# Shaping an antibody against a Rieske domain-containing protein

The target, a Rieske domain-containing protein from Bacillales: MQEVVCQKDDLQPGEMMESTFGRHSIVVCRSSNGEYYAFMNRCIHQGAPLSKGKLCGAPEPTDNVGEYNFVKEGDILRCPWHGREFDITNKGCMLANEKLKLKDFKVMVEEDNVIVYK

The starting antibody Fv: VH: QVQLVQSGAEVKKPGASVKVSCKASGYTFTLLSIHWVRQAPGQRLEWMGWIDNLFGDTKYSQKFQGRVTITRDTSASTAYMELSSLRSEDTAVYYCAGIRLEDDELLRMEYWGQGTLVTVSS VL: DIQMTQSPSTLSASVGDRVTITCRASQSIYSNLAWYQQKPGKAPKLLIYDAIDLQSGVPSRFSGSGSGTEFTLTISSLQPDDFATYYCQQNGYTPWTFGQGTKVEIK

The site consists mostly of loops. Initially, the heavy chain's CDR-H2 loop covers target His45, Gln46 and Arg84, CDR-H3 reaches target Arg42, Lys99 and Lys103, and the light chain surrounds target Arg23. Numbering is sequential along each chain.

Every structure and binding effect here is predicted, not measured. Each mutant is made from the current lead, and its changes carry forward only if it improves on that lead.

## Heavy glutamate 102 to lysine, heavy aspartate 103 to glutamine, light glycine 92 to glutamine

Good idea or bad idea for binding? Good idea: predicted affinity rises, and this becomes the current lead.

In CDR-H3, position 102 gives up its salt bridge to target Lys99, while the previously unengaged position 103 settles against target Lys101. Light Gln92 only grazes target Arg42. Heavy Asp104 also gains a salt bridge to target Lys101, so engaging that lysine may outweigh the loss.

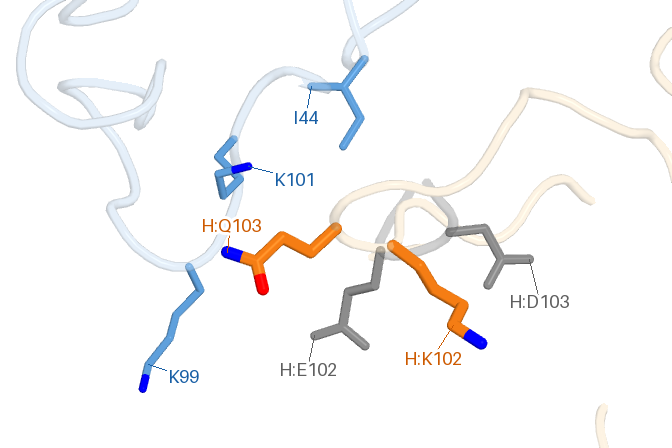
Heavy glutamate 102 to lysine and aspartate 103 to glutamine, old side chains gray and new orange, with target Ile44, Lys99 and Lys101 in blue. Each close-up shows one of several predicted models, with close polar atoms joined by dashes; only those that persist from model to model count as bonds in the text.

## Light tyrosine 30 to leucine, light threonine 94 to lysine

Is the predicted effect on affinity positive, negative or null? Negative.

Light Leu30 still meets target Ser25 but lacks the hydroxyl that bonded to target Glu18. Light Lys94 reaches the backbone of target Gln46, yet heavy Asp52 and Asp57 both lose hydrogen bonds to target His45, probably a poor trade.

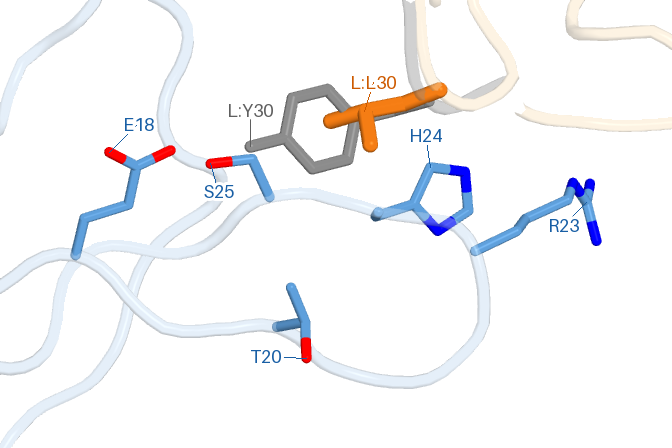
Light tyrosine 30 to leucine, with target Glu18 and Ser25.

## Heavy leucine 107 to phenylalanine, light serine 31 to glycine

Does this pair weaken or strengthen binding? It strengthens modelled binding and becomes the current lead.

Heavy Leu107 only skimmed the target, whereas the broader ring rests against target Arg42 and Gly47, perhaps filling the space better. Light Gly31 sheds serine's side-chain contacts but keeps the backbone hydrogen bond to target Arg23. Neither change can be credited alone.

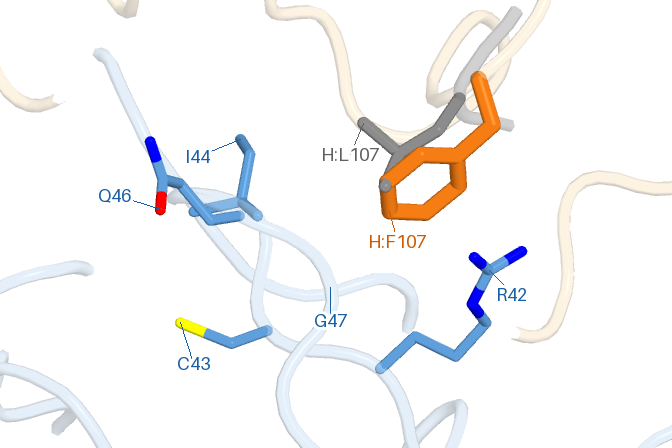
Heavy leucine 107 to phenylalanine, with target Arg42 and Gly47.

## Heavy aspartate 57 to tyrosine, heavy leucine 106 to glutamate

Is this mutant deleterious to binding? Yes, it is predicted to be.

Heavy Tyr57 replaces a salt bridge to target Arg84 with a hydrogen bond and no longer bonds to target His45. Heavy Glu106 abandons leucine's contact with target Ile44, a nonpolar neighbor unlikely to welcome a charge.

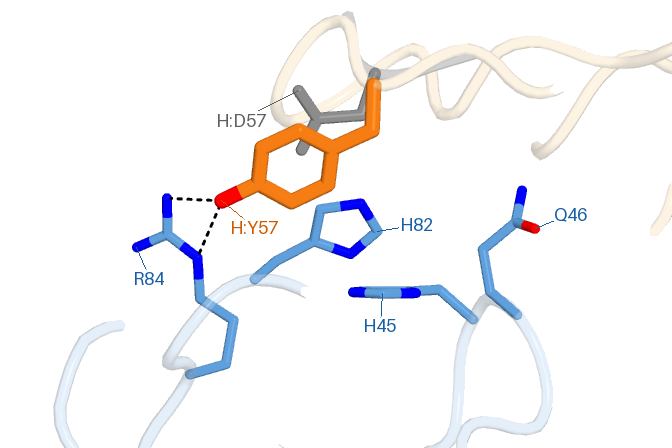
Heavy aspartate 57 to tyrosine, with target His45 and Arg84.

## Heavy phenylalanine 55 to glutamine, heavy leucine 101 to glycine

Are these changes a good idea? A bad one: predicted binding drops sharply.

The CDR-H2 ring lay against target His45, Arg84 and Met94, and glutamine offers only a hydrogen bond to that arginine. Lost packing is a likely cause, though glycine at the lightly engaged heavy position 101 may also loosen CDR-H3.

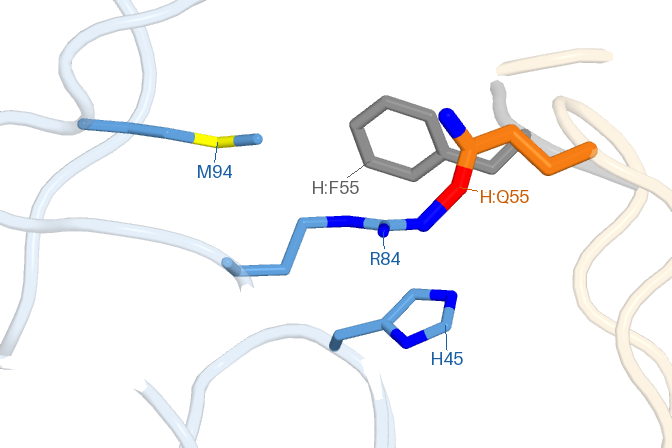
Heavy phenylalanine 55 to glutamine, with target His45, Arg84 and Met94.

## Heavy phenylalanine 55 to valine, heavy phenylalanine 107 to asparagine, light tyrosine 30 to phenylalanine

Positive, negative or null for affinity? Strongly negative, by prediction.

The antibody cannot be placed reliably, so its new contacts are unknown. Removing both heavy-chain rings plausibly takes away support around target His45 and Arg42 at once.

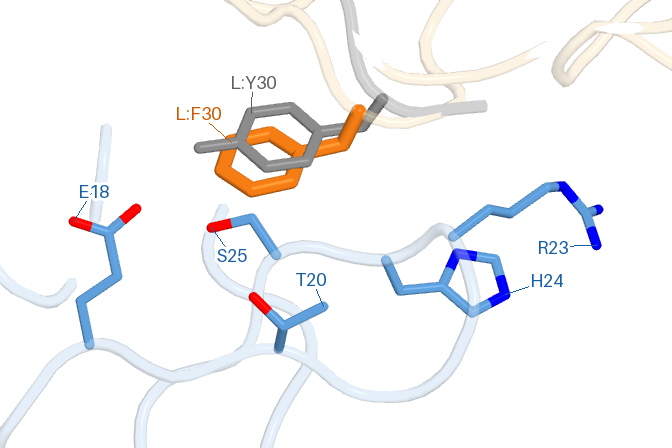
Light tyrosine 30 to phenylalanine, with target Glu18 and Ser25.

## Heavy phenylalanine 55 to glutamate, heavy phenylalanine 107 to glutamine

Does binding weaken or strengthen? Computed binding weakens greatly.

Heavy Glu55 forms a salt bridge with target Arg84, and heavy Gln107 bonds to the backbone of target Ile44. However, the antibody shifts, and heavy Asp57 lets go of target His45 and Gln46. These polar links apparently cannot replace the rings' packing.

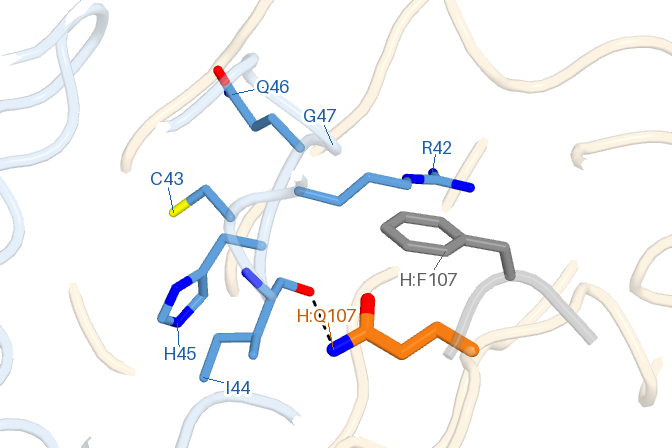
Heavy phenylalanine 107 to glutamine, with target Arg42, Ile44 and Gly47.

## Heavy threonine 58 to isoleucine, light asparagine 91 to arginine

Are these changes deleterious? Yes, predicted binding suffers.

In CDR-L3, position 91 keeps its backbone hydrogen bond to target Arg42 but loses the side-chain one, and the two arginines may repel. Heavy position 58 only brushes target Gln46 either way.

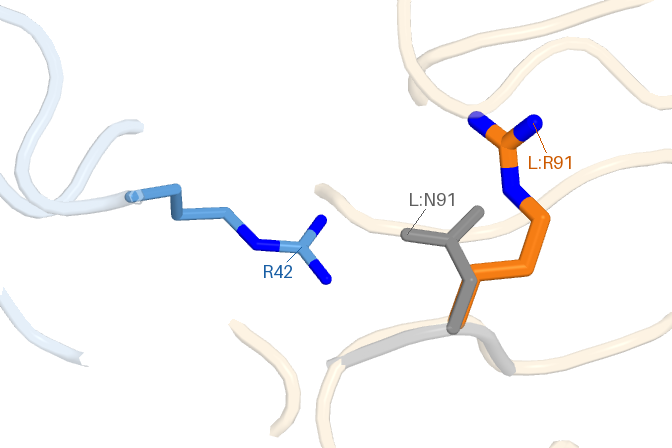
Light asparagine 91 to arginine, with target Arg42.

## Light tyrosine 30 to phenylalanine, light aspartate 53 to tyrosine

Good idea or bad? Bad, as modelled binding falls.

Light Phe30 preserves the contact with target Ser25, but light Tyr53 scarcely reaches target Arg23, with which aspartate formed a salt bridge. Losing that charge pair is the likelier cause.

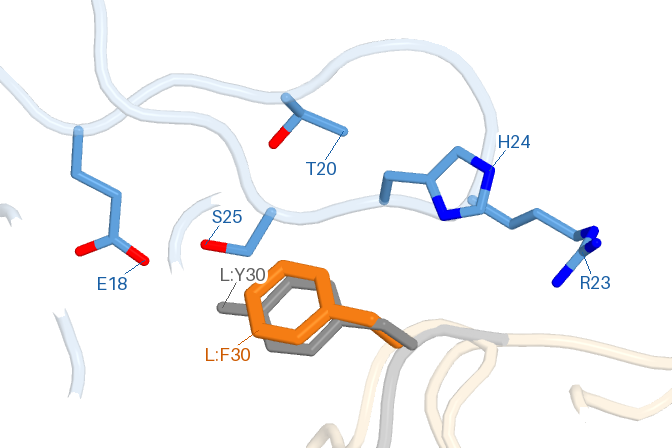
Light tyrosine 30 to phenylalanine, with target Arg23 and Ser25.

## Heavy leucine 31 to isoleucine, light tyrosine 30 to lysine, light asparagine 32 to aspartate

Is the effect positive, negative or null? The computed effect is strongly negative.

Light Lys30 and Asp32 gain salt bridges to target Glu18 and Arg42 respectively, and heavy position 31 stays against target Leu100. CDR-H2 loses contacts with target Gln46 and Trp81, but the contacts do not readily explain so large a drop.

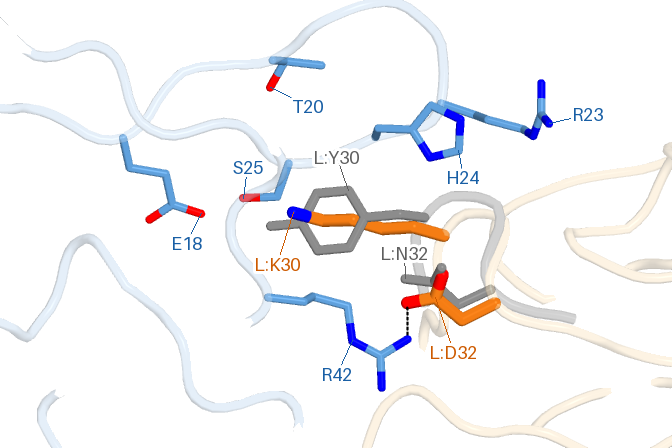
Light tyrosine 30 to lysine and asparagine 32 to aspartate, with target Glu18 and Arg42.

## Heavy aspartate 52 to asparagine, heavy aspartate 57 to glutamate

Do these changes weaken or strengthen binding? They are predicted to weaken it.

Heavy Glu57 retains aspartate's contacts and adds target His82, while heavy Asn52 loses its hydrogen bond to target His45. A neutral amide may be a poorer partner for this histidine than a carboxylate.

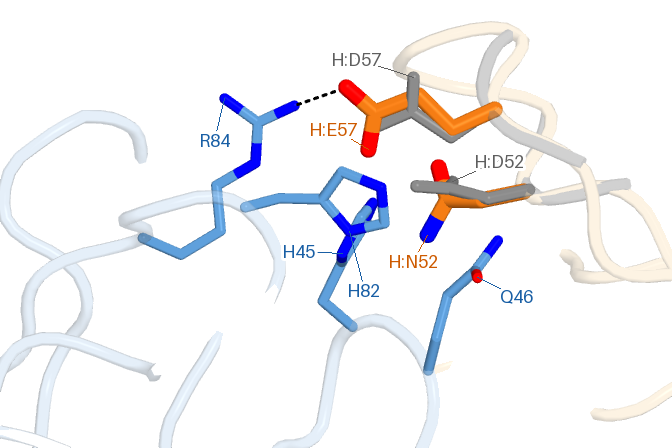
Heavy aspartate 52 to asparagine and aspartate 57 to glutamate, with target His45 and Arg84.

## Light glycine 31 to aspartate, light isoleucine 52 to leucine

Is this pair deleterious to binding? Yes, severely so in the prediction.

Light Asp31 gains a hydrogen bond to target His24 but forfeits the backbone pairing with target Arg23. Light position 52 touches that arginine before and after, suggesting that the backbone bond is the important loss.

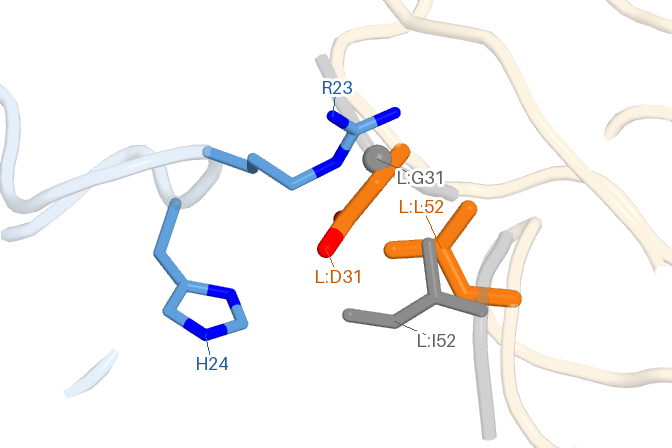
Light glycine 31 to aspartate and isoleucine 52 to leucine, with target Arg23 and His24.

## Heavy tryptophan 50 to leucine, heavy lysine 59 to asparagine

Is this a good or bad idea for binding? A good one: expected affinity rises, making this the current lead.

Heavy Leu50 maintains contact with target Gln46 using less bulk. Heavy Asn59 trades lysine's contact with target Trp81 for a hydrogen bond to the same Gln46. Together, the smaller side chains may fit that glutamine better.

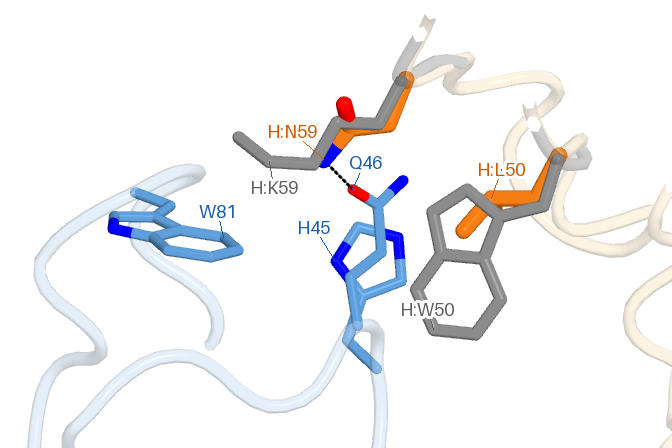
Heavy tryptophan 50 to leucine and lysine 59 to asparagine, with target Gln46 and Trp81.

## Heavy aspartate 52 to threonine, heavy phenylalanine 107 to leucine

Is the predicted effect positive, negative or null? About null, so the current lead stays.

Heavy Thr52 keeps the hydrogen bond to target His45 and adds one to target Gln46. Heavy Leu107 now covers target Arg42 and Gly47 as the ring did, so an aromatic residue seems dispensable in this setting.

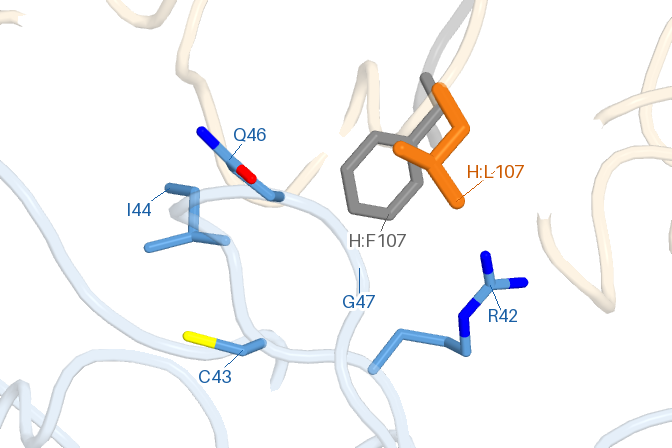
Heavy phenylalanine 107 to leucine, with target Arg42 and Gly47.

## Heavy phenylalanine 55 to glutamine, heavy lysine 102 to leucine, light aspartate 50 to glutamine

Does this mutant bind more weakly or more strongly? Far more weakly, by prediction.

Heavy Gln55 hardly reaches target Arg84, and heavy Asp57 disengages from target His45. Heavy position 102 had little contact to lose, and light Gln50 keeps the backbone bond to target Arg23, so suspicion again falls on the missing ring.

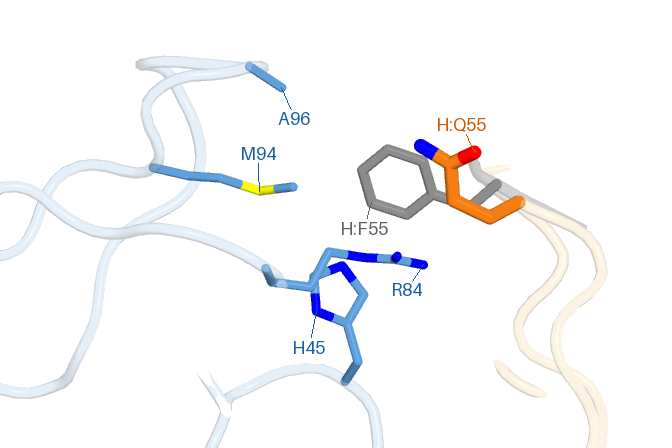
Heavy phenylalanine 55 to glutamine, with target His45, Arg84, Met94 and Ala96.

## What this target wants

The best design is the mutant that introduces heavy Leu50 and Asn59, predicted to bind far better than the start: VH: QVQLVQSGAEVKKPGASVKVSCKASGYTFTLLSIHWVRQAPGQRLEWMGLIDNLFGDTNYSQKFQGRVTITRDTSASTAYMELSSLRSEDTAVYYCAGIRLKQDELFRMEYWGQGTLVTVSS VL: DIQMTQSPSTLSASVGDRVTITCRASQSIYGNLAWYQQKPGKAPKLLIYDAIDLQSGVPSRFSGSGSGTEFTLTISSLQPDDFATYYCQQNQYTPWTFGQGTKVEIK

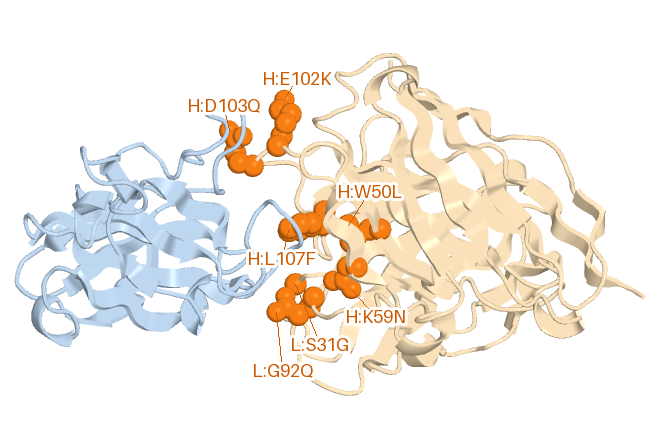
The final complex, target pale blue and antibody pale orange, with changed side chains as orange spheres.

In the heavy chain, the predictions favor Phe55 against target His45, Arg84 and Met94, supported by Asp57 and by aspartate or threonine at 52 bonding to that histidine. They also favor heavy Leu50 with Asn59 at target Gln46, a large nonpolar heavy residue 107 over target Arg42, and heavy Gln103 and Asp104 beside target Lys101 and Lys103.

In the light chain, they favor the Gly31 backbone and acidic Asp53 at target Arg23, Tyr30 beside target Glu18 and Ser25, and Asn91 at target Arg42.

They disfavor trading aromatic rings for polar contacts, even salt bridges, and breaking hydrogen bonds to target His45 or the backbone of target Arg23. Every mutant lacking heavy Phe55 fares far worse, although changes always come in groups, so each single-position preference remains an inference.